# Substitutions in a nanobody against a VOC domain-containing protein

The target was a VOC domain-containing protein from the Terrabacteria group.

Target sequence: MTTPYPKTPIKNLVGGVFVPVRNLEKAKQWYKNIFGLEGGEEYFGHIFVVPMEGTAGLVLDTMPQWRKENGDIPTYQAPSIQFLTRNIQASYQFMKENNVELVTEIQDDYYFVFKDLDGNLLMICKSND

Starting nanobody (VHH), numbered sequentially along the chain: EVQLVESGGGLVQPGRSLTLSCAASGFTAEKAIMTWYRQAPGKQRELVAFIFKNVIISADSVKGRFTISRDNAKNSIYLQMNSLRPEDTALYYCAAKDLYKKEGEENNTYWGQGTQVTVSS

Predicted starting complex, target first:
């Protein structure tokens, strides 16, 4: 006899993704340049809400409460976020031309890994659309 | 024409709860940053909480007590205020911000008229 699972009060929904950054102004400028963004808004002195599409929010965060004693931030050390593109080849070339650190070449005509300004490992992935 | 209309304020005793509403018209609340601010007499206006898409962030002073939410069908946001304290007494404002305008552009924030919350014995 199996015990039924209690219904979780947790929504089946990702609310937001937080990207650790060392300097909010520099990271904001970097993300706006690389992703072609205008606008966005800073709150509470340590976060910047990134104006991307989709249902989940993307937030740059200096993470004042999660820094190591020496001030180091907990950057993503494995690929953590997929950003989508209609043209993986053009995206790879764009990143090269903008001196973005590329961690991999294009894999399986589908994705590549890069580092943002602070060394977070992130992905660009081909979308069907 | 953009309008924000707050309601639900009033006089309540400490420890009680109150729900503020903000009905938006002239734009889609789901596509804006929707924010509750408050201003107590003699103090600067302070941010209470905001919601953008599914990101919800609240000020430290109200975490655990106040919850912002959005009802897309009613194009409205709410502020559920629990365990109210006298220091929560303030005029509460709803605001909407167009996230996609360039930083520094004027008039990208729309304000409601405010609804008074008074917490007193």

All structures and binding effects here were computed rather than measured, and may be mistaken.

1. The first variant carried L99V; relative to the starting design, predicted binding improved. In CDR3, the binder's Leu99 had formed a backbone-to-backbone hydrogen bond with target Gly40 and rested against Gly40 and Pro51, and valine did the same. Elsewhere, binder Glu103 gained a backbone hydrogen bond with target Glu38, while binder Tyr100 lost its bond to the backbone of target Met52. The shorter, beta-branched side chain may have favored an extended loop along the target backbone. This variant became the working design.

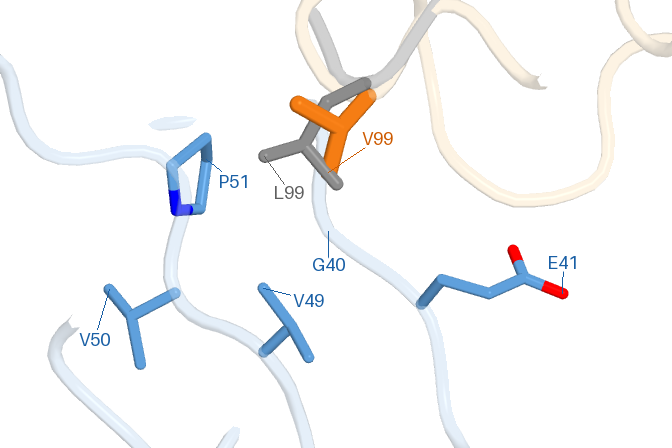
L99V beside target Gly40, Val49 and Pro51, with the old side chain in gray, the new one in orange and target residues in blue. The close-ups each come from a single predicted structure, whose polar contacts are dashed; the text follows the consensus of the predictions, so the two can differ.

2. With I33W in place, predicted binding fell sharply. Ile33, in the binder's CDR1, had lain against target Tyr43 and Val49, and the variant could not be placed on the target with confidence. A likely reading is that the large indole ring did not fit the space that isoleucine had occupied.

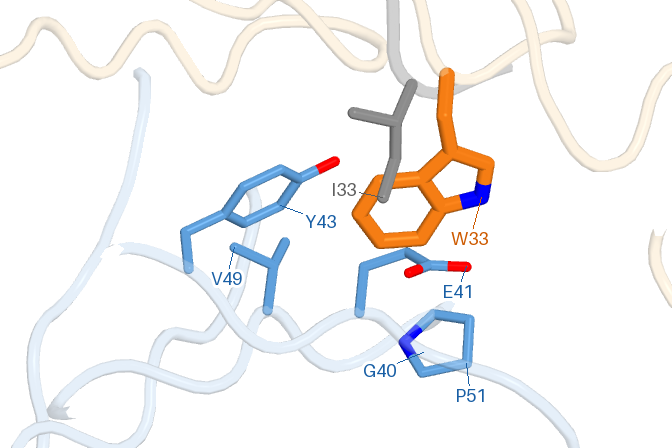
I33W with target Glu41, Tyr43 and Val49.

3. Introduced into the working design, K97Q was a large setback for modelled binding. The binder's Lys97, in CDR3, had made a salt bridge with target Glu41. Glutamine still reached Glu41 and formed hydrogen bonds to it and to target Tyr43, while binder Lys53 lost its packing against target Gly54. Neutral hydrogen bonds apparently could not replace a positive charge beside this carboxylate.

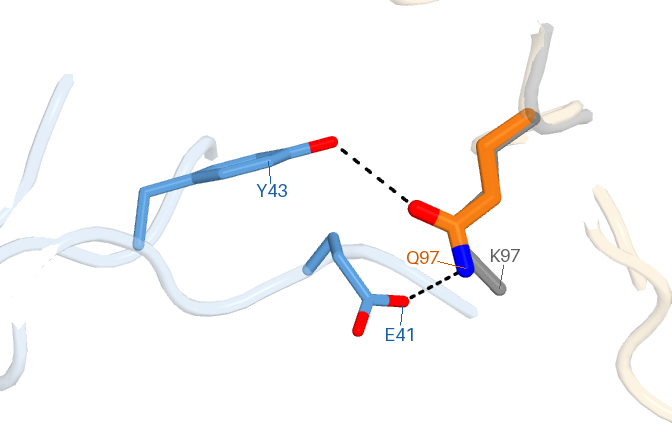
K97Q with target Glu41 and Tyr43.

4. The predicted effect of K31L on binding, judged against the working design, was neutral. Neither lysine nor leucine at this CDR1 position kept a steady contact with the target, which probably explains why trading a charge for a hydrophobic group mattered so little. The working design kept Lys31.

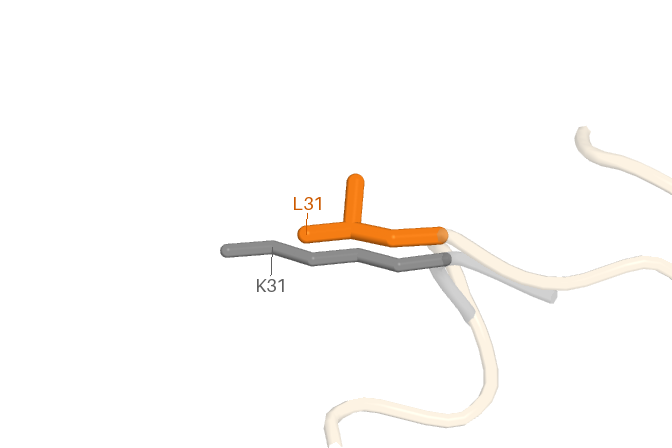
K31L, with no target residue close enough to be drawn.

5. The next variant carried V99I; computed binding stayed about the same. Isoleucine preserved the backbone bond with target Gly40 and the contacts with Gly40 and Pro51, and also reached target Val49. Binder Ile33 gained contact with target Glu41, and binder Tyr100 regained its bond to target Met52. These additions brought no clear benefit, suggesting that the beta branch shared by valine and isoleucine mattered more than extra reach. Val99 was retained.

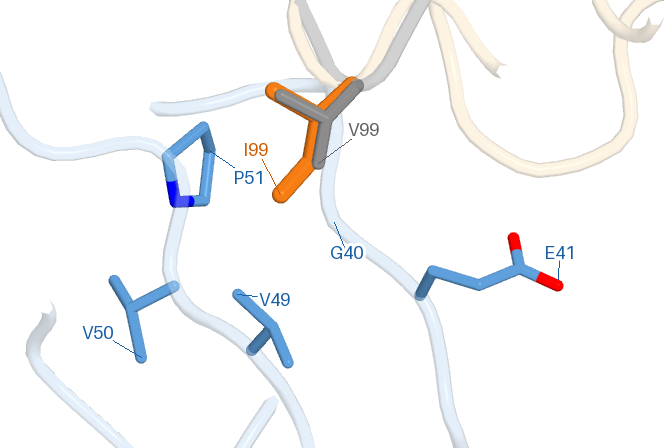
V99I with target Gly40, Val49 and Pro51.

6. With F52K in place, expected binding dropped steeply. The ring of the binder's Phe52, in CDR2, had covered target Val49, and no reliable complex emerged with lysine there. Putting a charge against this hydrophobic strand residue would presumably give up the ring's packing and add the cost of stripping water from the lysine.

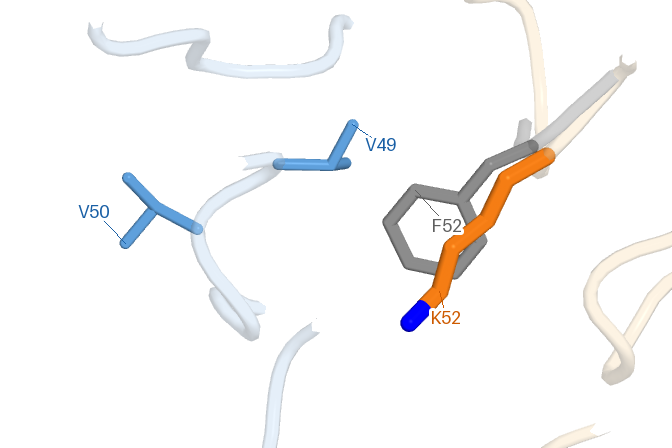
F52K with target Val49 and Val50.

7. Introduced into CDR3, Y100N was a neutral change for predicted binding. The binder's Tyr100 had leaned on target Pro51, whereas asparagine made no lasting contact. The meeting of ring and proline therefore seemed to contribute little. The substitution was not carried forward.

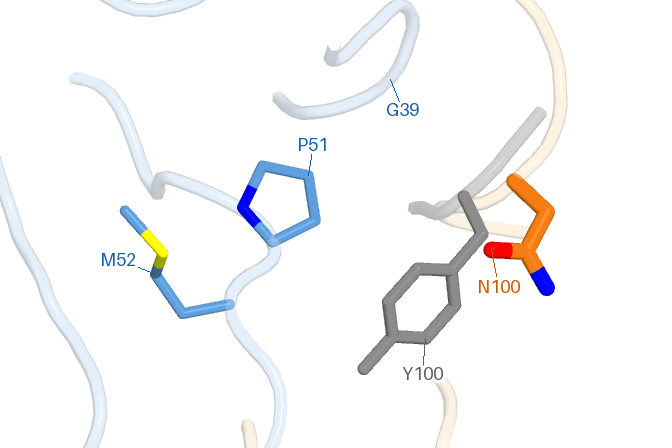
Y100N with target Gly39, Pro51 and Met52.

8. The effect of K53Y on modelled binding was a large reduction. The binder's Lys53, in CDR2, had hydrogen-bonded to the backbone of target Met52 and Gly54 and lain along the target loop from Glu53 to Thr55. The tyrosine variant had no dependable placement. A flexible chain ending in an ammonium group suits exposed backbone carbonyls, and a rigid phenol probably could not reproduce that fit.

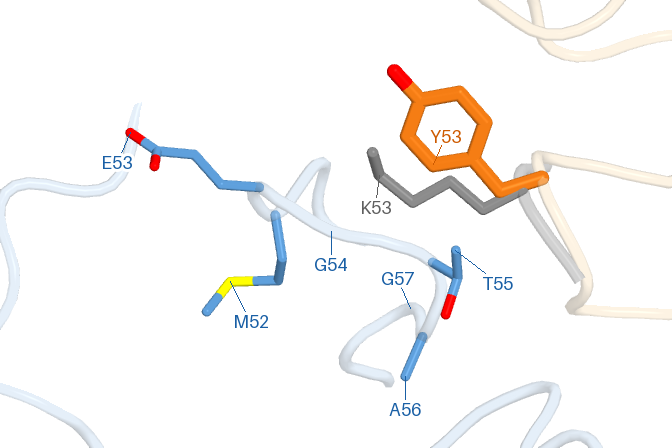
K53Y with the target stretch from Met52 to Gly57.

9. This variant combined I57G/K102E/E103G; relative to the working design, predicted binding deteriorated. In CDR2, binder Ile57 had nestled against target Phe18, Phe44 and Ile47, while glycine only grazed Phe44. In CDR3, removing Glu103 cost salt bridges with target Lys28 and Lys32 and the backbone bond with target Glu38. The new Glu102 paired with target Lys32, where Lys102 had merely brushed Glu38. Binder Asn54 also lost contact with target Leu13 and a backbone bond with target Thr55. Either glycine could plausibly have done the damage, but their effects were not separated.

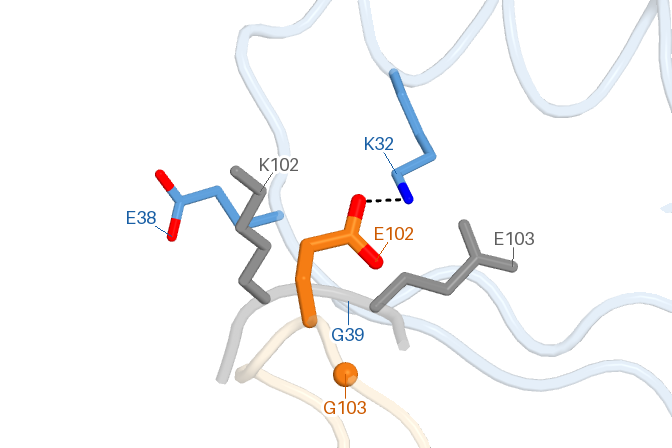
E103G and K102E with target Lys32, Glu38 and Gly39, with the old binder laid onto the new pose.

10. With V55I/K102I/E103G in place, computed binding fell a long way. Binder Val55, in CDR2, had sat against target Gly57 and Val59, and in CDR3 Lys102 had made only glancing contact while Glu103 supplied salt bridges. No trustworthy arrangement was found for the variant. Crowding at position 55 and loss of the acid at 103 were both possible causes, and neither could be singled out.

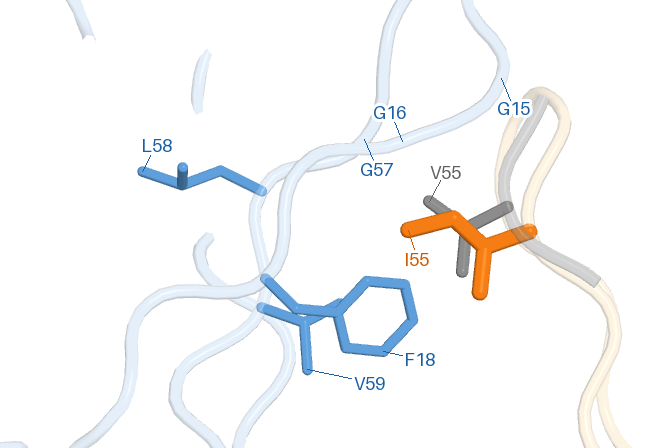
V55I with target Phe18, Gly57 and Val59.

11. Introduced together, I33N/S58L/A59W were a large setback for predicted binding. The first put a polar amide where binder Ile33 had met target Tyr43 and Val49. The others enlarged CDR2 residues beside target Phe44, which Ser58 had skimmed and Ala59 had pressed against. The modelled complex was too uncertain to show new contacts, so lost hydrophobic packing and excess bulk remained untested explanations.

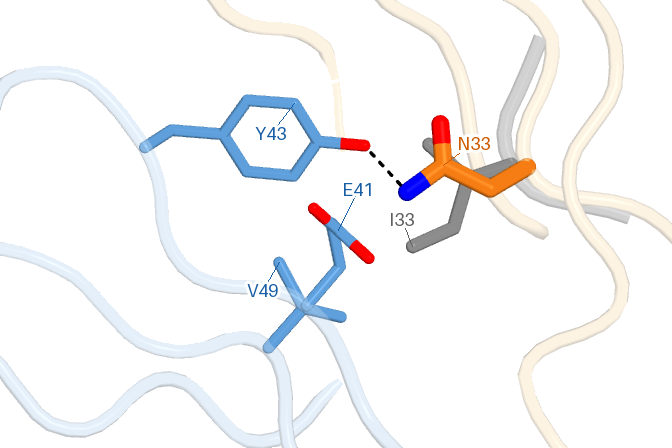
I33N with target Glu41, Tyr43 and Val49.

12. The expected effect of F52I/K53Q/Y100V on binding was a severe reduction. The binder gave up the aromatic ring over target Val49, the charged donor to the backbone of target Met52 and Gly54, and the ring beside target Pro51. It found no convincing position on the target. Since Y100N had been tolerated, the CDR2 substitutions were the likelier causes.

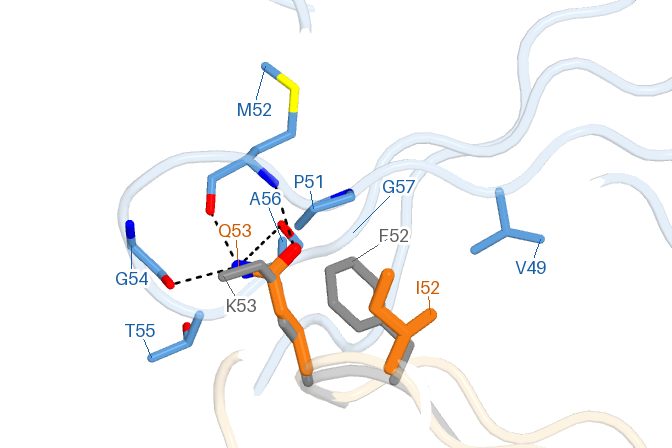
K53Q and F52I with target Val49, Met52, Gly54 and Thr55.

13. The next variant carried E103Y; relative to the working design, predicted binding worsened. Binder Glu103 had paired with target Lys28, on a helix, and with Lys32, besides making a backbone bond with target Glu38. Tyrosine kept only a faint contact with Glu38, although binder Tyr100 recovered its bond to target Met52. The attraction to the lysines seemed to outweigh any repulsion between the binder's glutamate and the nearby target Glu42.

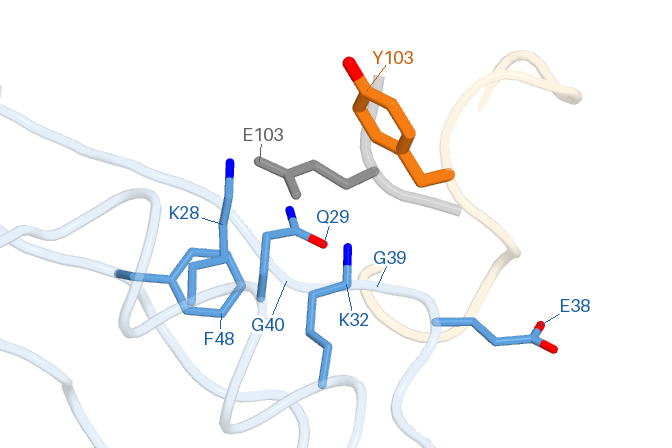
E103Y with target Lys28, Lys32 and Glu38.

14. With K53Q alone in place, modelled binding fell sharply, and the binder could not be positioned reliably. Glutamine can donate hydrogen bonds, but it is shorter than lysine and uncharged, so it probably held the backbone of target Met52 and Gly54 less well. This substitution was enough by itself to produce a loss like that in variant 12, leaving the effect of F52I unknown.

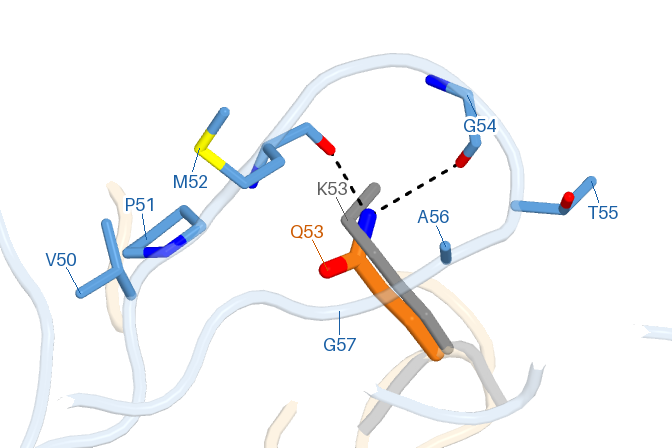
K53Q with target Met52, Gly54 and Thr55.

15. Introduced as a set, I33L/K53I/K97R were a setback for computed binding. Binder Leu33 touched target Glu41 and Tyr43 instead of Tyr43 and Val49, and Arg97 preserved the salt bridge with target Glu41. Binder Ile53 had none of lysine's hydrogen bonds and touched only target Thr55. Binder Lys101 gained a backbone bond with target Gly39, but binder Asn54 lost one with target Thr55, and binder Glu103 lost its salt bridge to target Lys28 and its bond with Glu38. Position 53 was a reasonable suspect, though the contacts did not explain why the loss was milder than with K53Q or K53Y.

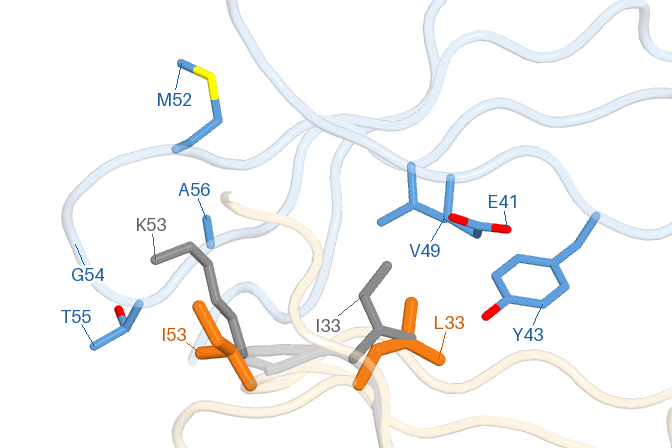
K53I and I33L with target Glu41, Tyr43, Met52 and Thr55.

16. The predicted effect of I33Y on binding, judged against the working design, was a reduction. Tyrosine kept the contacts with target Tyr43 and Val49, added Gly40 and Glu41, and hydrogen-bonded to the Val49 backbone. However, binder Lys53 lost its packing against target Gly54 and Thr55, and binder Glu103 lost its backbone bond with target Glu38. The ring may have won its local contacts by displacing the other loops, consistent with the greater loss for the larger tryptophan.

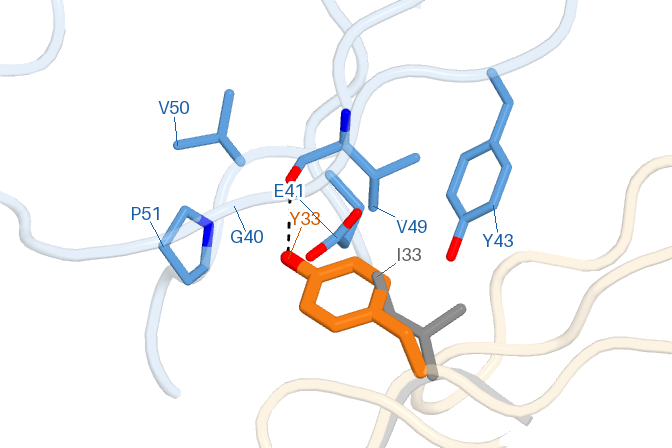
I33Y with target Gly40, Glu41, Tyr43 and Val49.

17. This variant carried F52W; relative to the working design, predicted binding improved. Tryptophan covered target Val49 as phenylalanine had. Next to it, binder Lys53 gained contact with target Ala56, while binder Asn54 lost its backbone-to-backbone bond with target Thr55. A broader aromatic face may have buried the hydrophobic surface more fully, which also fits the poor result with lysine. F52W joined L99V in the working design.

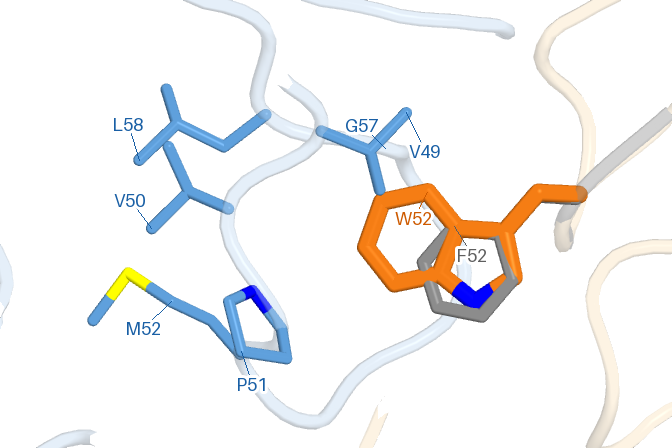
F52W with target Val49, Val50 and Pro51.

18. With N54E/Y100R/K101A in place, modelled binding rose. In CDR2, Glu54 kept asparagine's contacts with target Leu13 and Gly15 but not its hydrogen bond to the Thr55 backbone. In CDR3, Arg100 left target Pro51 and only skimmed Glu38 and Gly39, while Ala101, like the lysine before it, hardly met the target. Binder Lys53 gained a bond to the backbone of target Glu53 and lost contact with Thr55 and Ala56. Binder Glu103 lost its salt bridge with target Lys32 but came against target Glu41, which also gained a hydrogen bond from the backbone of binder Gly104. The benefit may have come from this resettling of neighbors, and no single substitution could be credited. All three were kept.

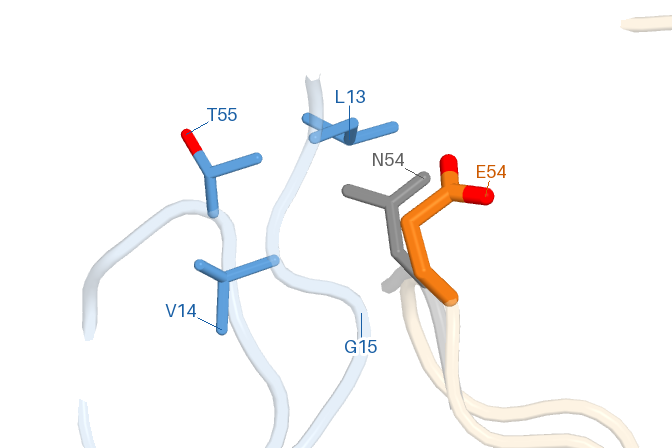
N54E with target Leu13, Gly15 and Thr55.

The best design overall was variant 18, carrying F52W/N54E/L99V/Y100R/K101A. Its predicted binding was far better than that of the starting nanobody, and its interface was modelled with moderate confidence.

Final sequence: EVQLVESGGGLVQPGRSLTLSCAASGFTAEKAIMTWYRQAPGKQRELVAFIWKEVIISADSVKGRFTISRDNAKNSIYLQMNSLRPEDTALYYCAAKDVRAKEGEENNTYWGQGTQVTVSS

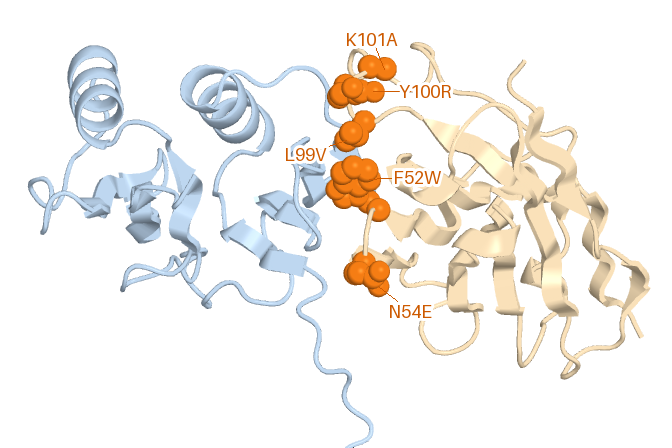
The whole final complex, with the target in pale blue, the binder in pale orange and the side chains that differ from the start as orange spheres.

The predictions favored a binder that covered the target's hydrophobic surface at Phe18, Tyr43, Phe44, Ile47, Val49 and Val59. That called for an aromatic residue at binder position 52, with tryptophan preferred, and a compact hydrophobic one at 33, where isoleucine did best. Binder Val55, Ile57 and Ala59 also lay on this surface but were changed only in losing combinations, and Leu47 and Phe50 made contacts there but were never varied.

Around that surface, the predictions favored binder Lys53 against the target backbone from Met52 to Gly54, a positive charge at binder position 97 facing target Glu41, and glutamate at 103 near target Lys28. Valine or isoleucine suited binder position 99 beside target Gly40 and Pro51, while binder positions 31, 100 and 101 tolerated change. They argued against large rings at 33, lysine at 52, and uncharged replacements at 53, 97 or 103, even where the new side chain made additional contacts.